# Refining a minibinder against a SnoaL-like domain

The binder covered a patch of its target, a SnoaL-like domain protein from Roseobacteraceae, where an exposed strand edge ran beside a helix. Such a surface offers backbone hydrogen bonds along the strand and room for side chains to rest against the helix.

Target sequence: MTSRIETFLASLSDLDQATTLITEDAKFIAVRAETYADLPLYGTYTGSEGLRAFIAALRQHFDTQSFVVDDVIENDTTGAAFGRFEHIIRQTRKTFRSHWALKTTFHKGKLSSYHFYEDTAALEEAMNQRTTSKETLS

Starting design, a 69-residue minibinder: MPFYSIEIVKPMTKEEMEEYIEELRKEIKEENPGARVSLQIFRRKGGALVLINVDGEKPMEFRFKLEED

A model of the two together, with the target as the first chain:
């Protein structure tokens, strides 16, 4: 018994197959919708080229250890999934662990939107040395 | 789709499964130095489906039976 969300996530190891599962202008939001020059992973990616760019950037910055899908709730037009992941941040060599959530929509059986949520505070900690206090907040 | 599928019929704990997979990951890294090895884990009632991804290679599929969710 396999949901569309699970089928899509499993296909990410083969982007030629993954791109057949999405609409032509599918919209992928990686946590924040805005595109920032200094946050190369966050932003909005569109279509097959967008998906390929996002996965390439993810692999460039993170060495994913595990990606766990705990729960899926899905109907014909909308899906949600929840889980946990662990990445090693390549730049810092620190572990980034987070719970995550994913909201999707489907159009005629193909993924049309994908919004991924994670623990941004955990990312900030893994991107830097741990600070013992916030001295700049007086 | 993966054509490489293994079913582990002996039930184990989540922690035992993680140790088993970590040993597999070490073996893969020894055979493929520098390769990216990552896991996708799909939790199901009474078990888990685990895909082991090696950069640019077909994924290996493992089905586990878990004692508790």
């Amino acid at each position: 018994m396999t949901s569309r969300i699970e089928t899509f996530l499993a296909s990410l190891s083969d982007l030629d197959q993954a791109t057949t599962l999405i609409t032509e202008d599918a919209k992928f939001i990686a946590v924040r919708a805005e595109t920032y020059a200094d946050l190369p992973l966050y932003g909005t990616y569109t279509g097959s080229e967008g998906l390929r760019a996002f996965i390439a950037a993810l692999r460039q910055h993170f060495d994913t250890q595990s990606f766990v899908v705990d729960d899926v709730i899905e109907n014909d037009t909308t899906g949600a999934a929840f889980g946990r992941f662990e990445h090693i941040i390549r730049q810092t060599r620190k572990t980034f662990r987070s719970h995550w959530a994913l909201k999707t929509t489907f159009h005629k059986g193909k993924l049309s939107s994908y919004h991924f949520y994670e623990d941004t505070a955990a990312l900030e900690e893994a991107m830097n040395q741990r600070t013992t206090s916030k001295e700049t907040l007086s | 789709m993966p054509f490489y599928s293994i079913e582990i019929v002996k039930p184990m704990t989540k922690e035992e499964m993680e140790e088993y997979i970590e040993e597999l990951r070490k073996e893969i890294k020894e055979e493929n130095p520098g390769a990216r090895v990552s896991l996708q884990i799909f939790r199901r009632k009474g078990g888990a489906l685990v895909l082991i991804n090696v950069d640019g290679e077909k994924p290996m599929e493992f089905r586990f039976k878990l004692e508790e969710d």

The binder's second strand paired with target Gln65, Phe67 and Val69, and reached toward Glu6, Leu9 and Ala10 on the target helix. All structures and effects on binding described here were computed, not measured. Each variant was made from the current lead, the best design up to that point.

## 1. L39M

Binder Leu39, replaced here by methionine, formed backbone hydrogen bonds with target Gln65 and Phe67 and rested against Ser66. Predicted affinity was essentially unchanged, and the starting design remained the current lead. Methionine kept the same contacts, as might be expected of a similarly sized hydrophobic residue.

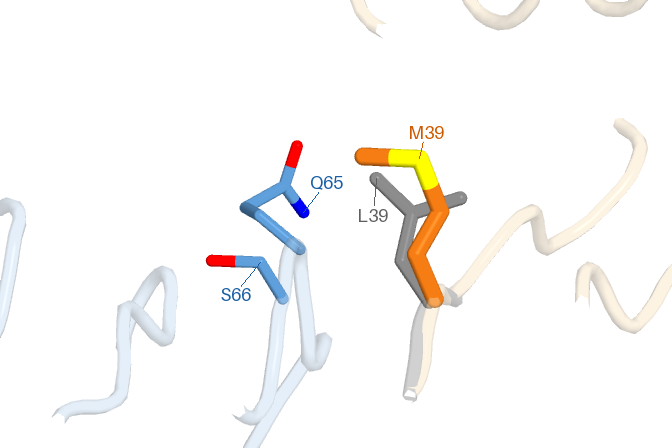
L39M beside target Gln65 and Ser66, with the old side chain in gray, the new one in orange and target residues in blue. Each close-up shows one of several predicted models, with close polar atoms joined by dashes; the text counts only contacts that most of the models share.

## 2. S38N, F42Y and N53Y

Before these substitutions, binder Ser38 touched target Thr64, Phe42 nestled among target Glu6, Leu9, Ala10 and Val69, and Asn53 grazed target Ser13. The variant was predicted to bind worse and was dropped. It could not be placed reliably on the target, and no single substitution could be blamed.

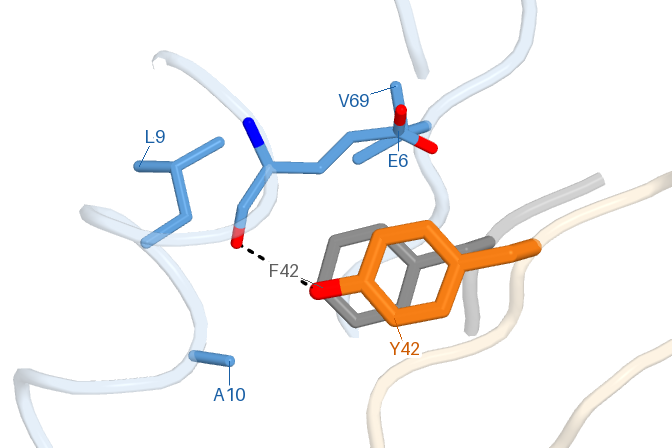
F42Y with target Glu6, Leu9, Ala10 and Val69.

## 3. D55L

Leucine replaced Asp55, a binder loop residue in marginal contact with target Arg59. Predicted affinity fell, so aspartate stayed. The new arrangement was uncertain, but removing a negative charge near arginine may have cost some electrostatic attraction.

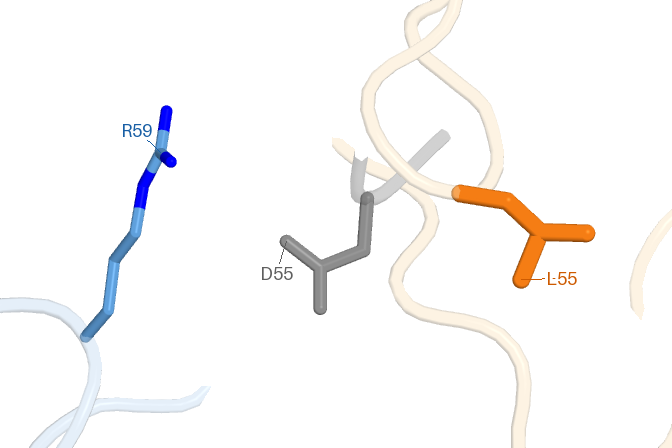
D55L with target Arg59.

## 4. Q40L

Gln40, on the binder's pairing strand, hydrogen-bonded to the backbone of target Leu9. Substituting leucine was predicted to boost binding, and this variant became the current lead. Leu40 settled against target Ala10 and Phe67, suggesting that this nonpolar spot gained more from hydrophobic contact than from the hydrogen bond.

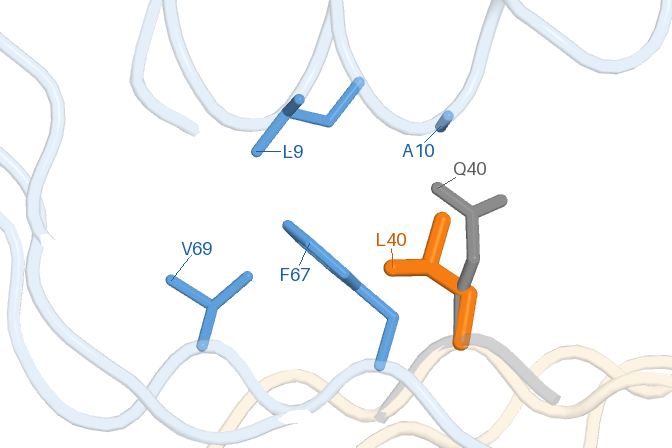
Q40L with target Leu9, Ala10, Phe67 and Val69.

## 5. R25F, R36L and L40Y

Arg25, in the binder's helix, hydrogen-bonded to target Gln65, loop residue Arg36 sat near the similarly charged target Arg90, and Leu40 touched target Ala10 and Phe67. With all three replaced, predicted affinity fell sharply and the variant was discarded. No dependable complex emerged. A lost hydrogen bond or crowding by tyrosine could have contributed.

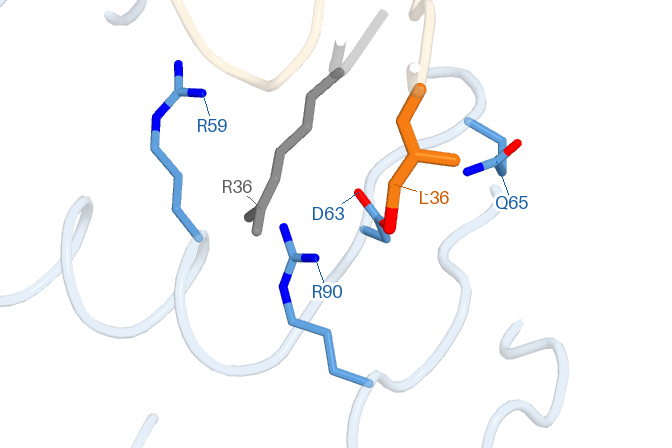
R36L with target Arg59, Asp63, Gln65 and Arg90.

## 6. R43Q

Binder Arg43 paired through its backbone with target Val69 and lay against Asp70. Glutamine left predicted binding about level and was not adopted. It kept both contacts and also leaned on target Val68 and Val69, while binder Arg44 lost a salt bridge to target Glu6. The gains and the loss may have cancelled.

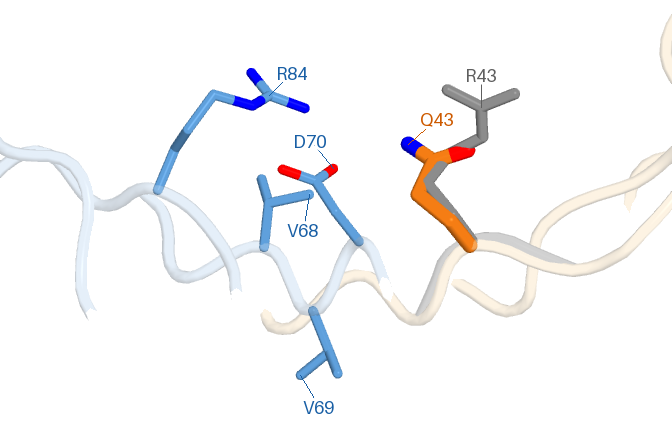
R43Q with target Val68, Val69, Asp70 and Arg84.

## 7. N53S

Asn53, on the binder's third strand, only brushed target Ser13. Shortening it to serine was predicted to diminish binding, so asparagine was retained. Serine made the same faint contact, which left the decline unexplained.

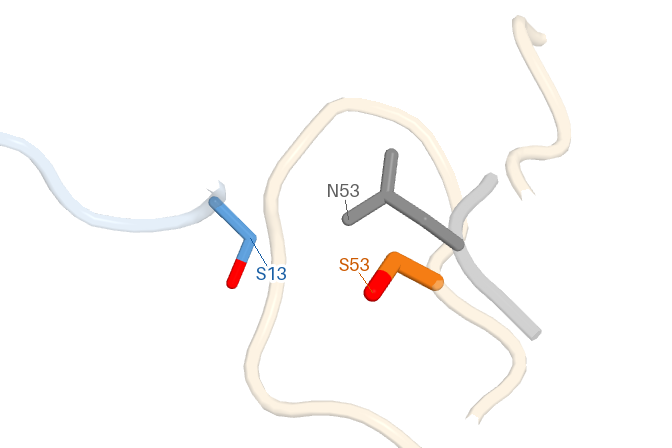
N53S with target Ser13.

## 8. R44I

Isoleucine took the place of binder Arg44, the salt-bridge partner of target Glu6. The variant was predicted to bind far worse and was set aside, its position on the target unresolved. Losing the charge may have mattered, but the bridge alone seemed an incomplete explanation, since variant 6 had lost it at no net cost.

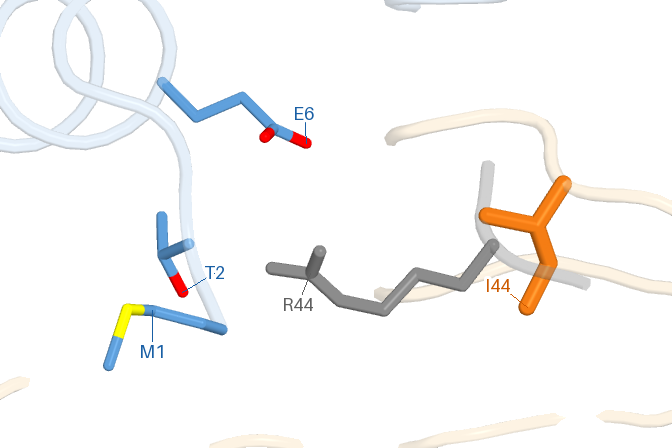
R44I with target Met1, Thr2 and Glu6.

## 9. L39F

Binder Leu39, still paired with target Gln65 and Phe67 and touching Ser66, became phenylalanine. Predicted affinity fell, and the current lead stood. The contacts were unchanged and gave no clear cause, although a rigid ring may have fitted less easily than leucine or methionine.

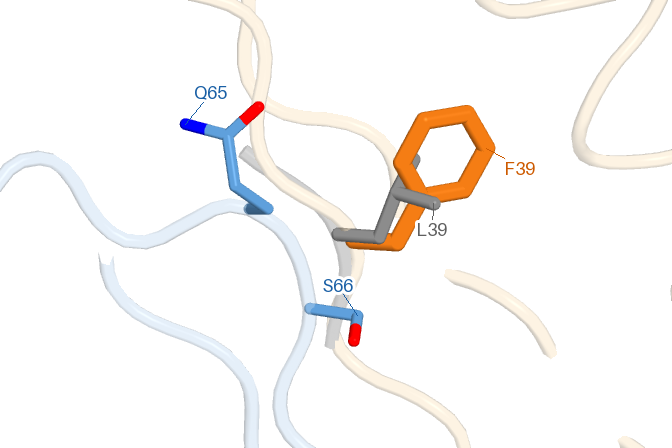
L39F with target Gln65 and Ser66.

## 10. R36Y, L39Q and R43Q

These substitutions altered binder Arg36, near target Arg90, and the strand-pairing residues Leu39 and Arg43, which touched target Ser66 and Asp70 respectively. Together they were predicted to diminish binding greatly and were not kept. The modelled complex was unreliable. Because R43Q alone had been neutral, the other two substitutions or the combination were likelier causes.

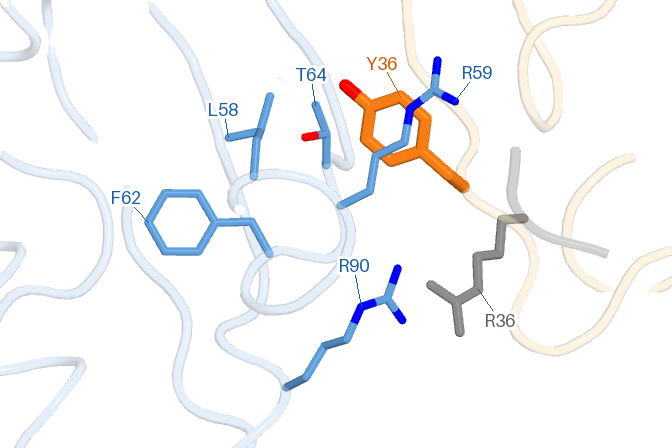
R36Y with target Leu58, Arg59, Phe62, Thr64 and Arg90.

## 11. I41E

Binder Ile41 made backbone hydrogen bonds with target Phe67 and Val69, and its side chain lay on Val68. The glutamate variant was predicted to bind worse and was dropped. The contacts persisted, but a charged group was probably a poor neighbor for the nonpolar valine.

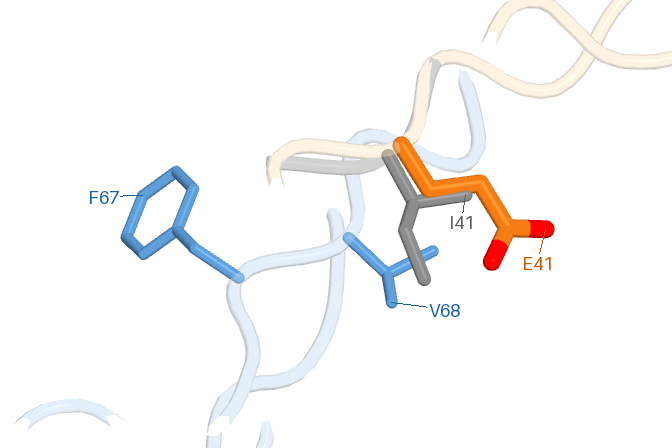
I41E with target Phe67 and Val68.

## 12. L39S

Serine replaced binder Leu39, whose side chain rested on target Ser66. Predicted affinity rose, making this the current lead. Ser39 gave up that contact but preserved the backbone pairing, and salt bridges appeared from binder Glu18 to target Arg84 and from binder Arg43 to target Asp70. With methionine neutral and phenylalanine unfavorable, one reading was that less bulk let the surrounding surfaces fit together better.

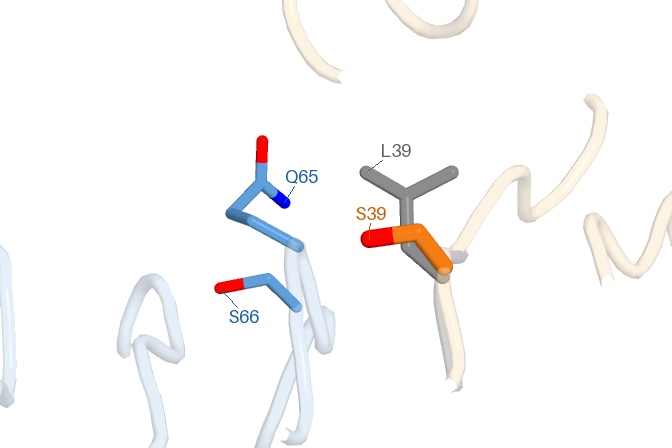
L39S with target Gln65 and Ser66.

## 13. E18R, F42L and L49V

Binder Glu18 bridged to target Arg84, Phe42 contacted target Glu6, Ala10 and Val69, and Leu49 had no consistent target partner. Replacing all three made predicted affinity fall steeply, so the current lead was unchanged. The new contacts could not be established. Placing a positive charge opposite target Arg84 and removing the aromatic ring were both plausible costs.

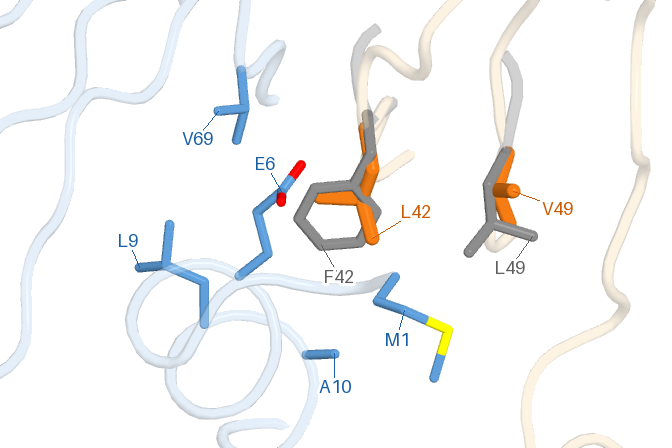
F42L and L49V with target Met1, Glu6, Leu9, Ala10 and Val69.

## 14. G47S

Gly47, on the binder's third strand, made no lasting contact with the target. Serine was predicted to boost binding and was carried forward. It had no regular target partner either, but binder Phe42 regained contact with target Leu9. The effect was probably indirect, perhaps because serine restricts the backbone more than glycine does.

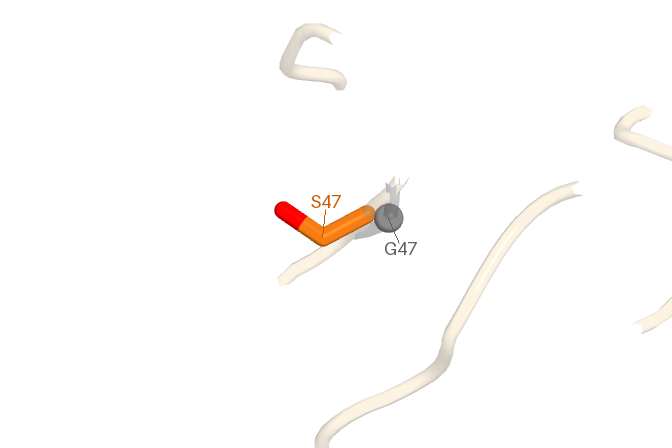
G47S, with no target residue near enough to be shown.

## 15. R36Q, I41V and R43N

In the current lead, Arg36 lay against target Arg59, Ile41 touched target Val68, and Arg43 formed a salt bridge with target Asp70. The triple variant was predicted to bind better, and all three substitutions were kept.

Gln36 met target Asp63 and Thr64, hydrogen-bonding to the latter's backbone. Val41 preserved isoleucine's contacts, while Asn43 kept the strand pairing and hydrogen-bonded to target Asp70. Binder Asp55 also gained a salt bridge to target Arg59. Less repulsion near the target's arginines may have helped, although the individual contributions could not be separated.

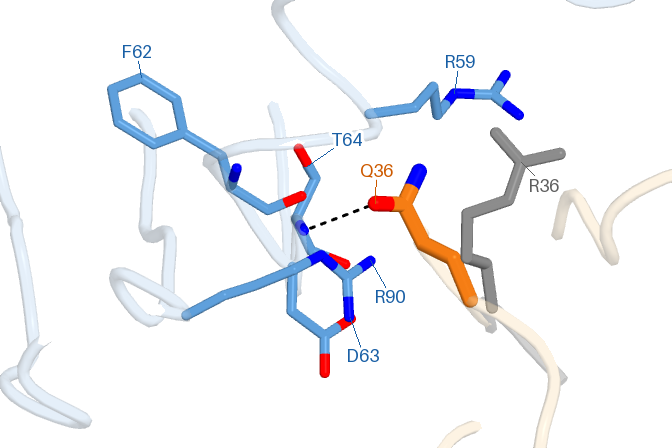
R36Q with target Arg59, Phe62, Asp63, Thr64 and Arg90.

## 16. R25Y, Q36S and F42Y

Binder Arg25 and Gln36 hydrogen-bonded to target Gln65 and Thr64 respectively, while Phe42 sat between the target helix and Val69. The three substitutions were predicted to diminish binding severely and were discarded. Without a trustworthy structure, lost hydrogen bonds and a poorly accommodated hydroxyl at position 42 remained only possibilities.

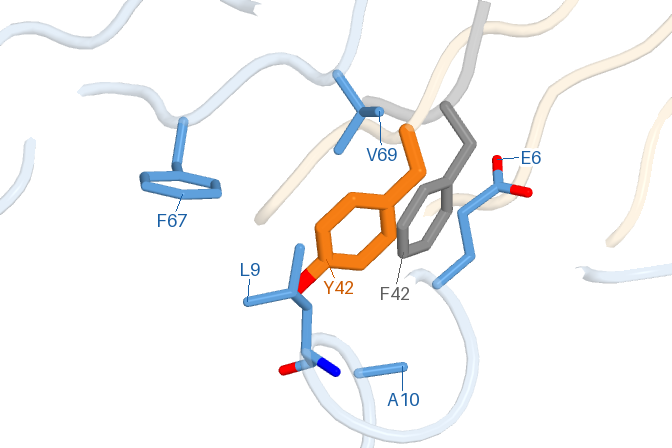
F42Y with target Glu6, Leu9, Ala10, Phe67 and Val69.

## 17. F42W

Binder Phe42, in contact with target Glu6, Leu9, Ala10 and Val69, was enlarged to tryptophan. Predicted affinity fell a long way, and phenylalanine stayed. Trp42 no longer touched target Leu9, and binder Leu51 lost its contact with target Ala10. The larger ring probably fitted poorly and disturbed the packing around it.

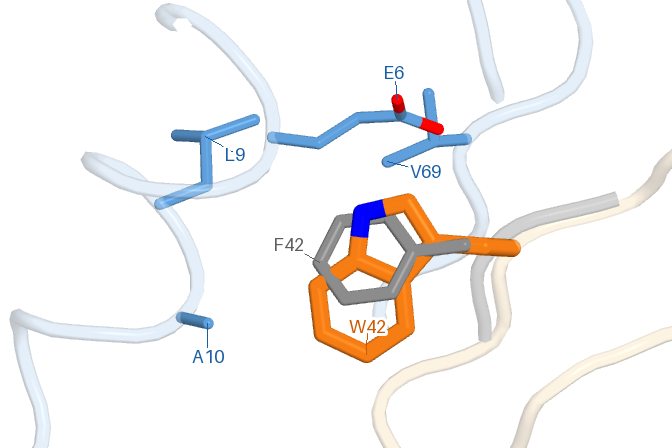
F42W with target Glu6, Leu9, Ala10 and Val69.

## The final design

Variant 15 was the best overall. It carried R36Q, L39S, Q40L, I41V, R43N and G47S, had a confidently modelled interface, and was predicted to bind far better than the starting design.

Final sequence: MPFYSIEIVKPMTKEEMEEYIEELRKEIKEENPGAQVSSLVFNRKGSALVLINVDGEKPMEFRFKLEED

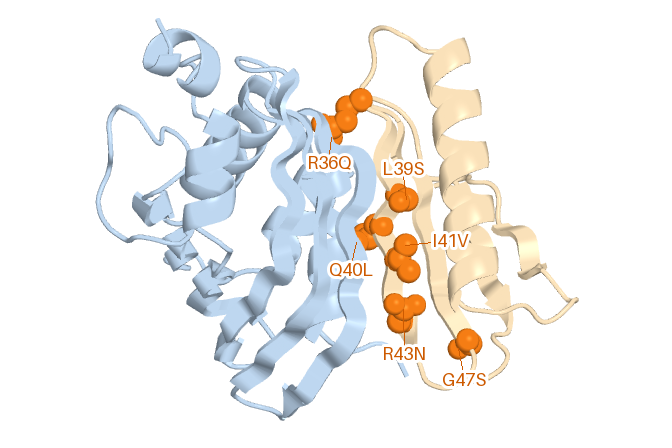
The whole final complex, with the target in pale blue, the binder in pale orange and side chains that differ from the start as orange spheres.

## What this target wants from a binder

The predictions favored a strand whose backbone, at binder positions 39, 41 and 43, paired with target Gln65, Phe67 and Val69. Along it they preferred small Ser39, hydrophobic Leu40 against target Ala10 and Phe67, a branched nonpolar residue at 41 over target Val68, and Phe42 against the target helix, with Leu51 also touching that helix.

Around this center, the best model had complementary polar partners. Binder Glu18, Lys29, Arg44 and Asp55 formed salt bridges with target Arg84, Asp63, Glu6 and Arg59 respectively. Binder Arg25, Gln36 and Asn43 supplied hydrogen bonds, and Ser47 seemed to help indirectly.

The predictions argued against phenylalanine at binder position 39, glutamate at 41, serine at 53 and leucine at 55, and most strongly, among single substitutions, against tryptophan at 42 and isoleucine at 44.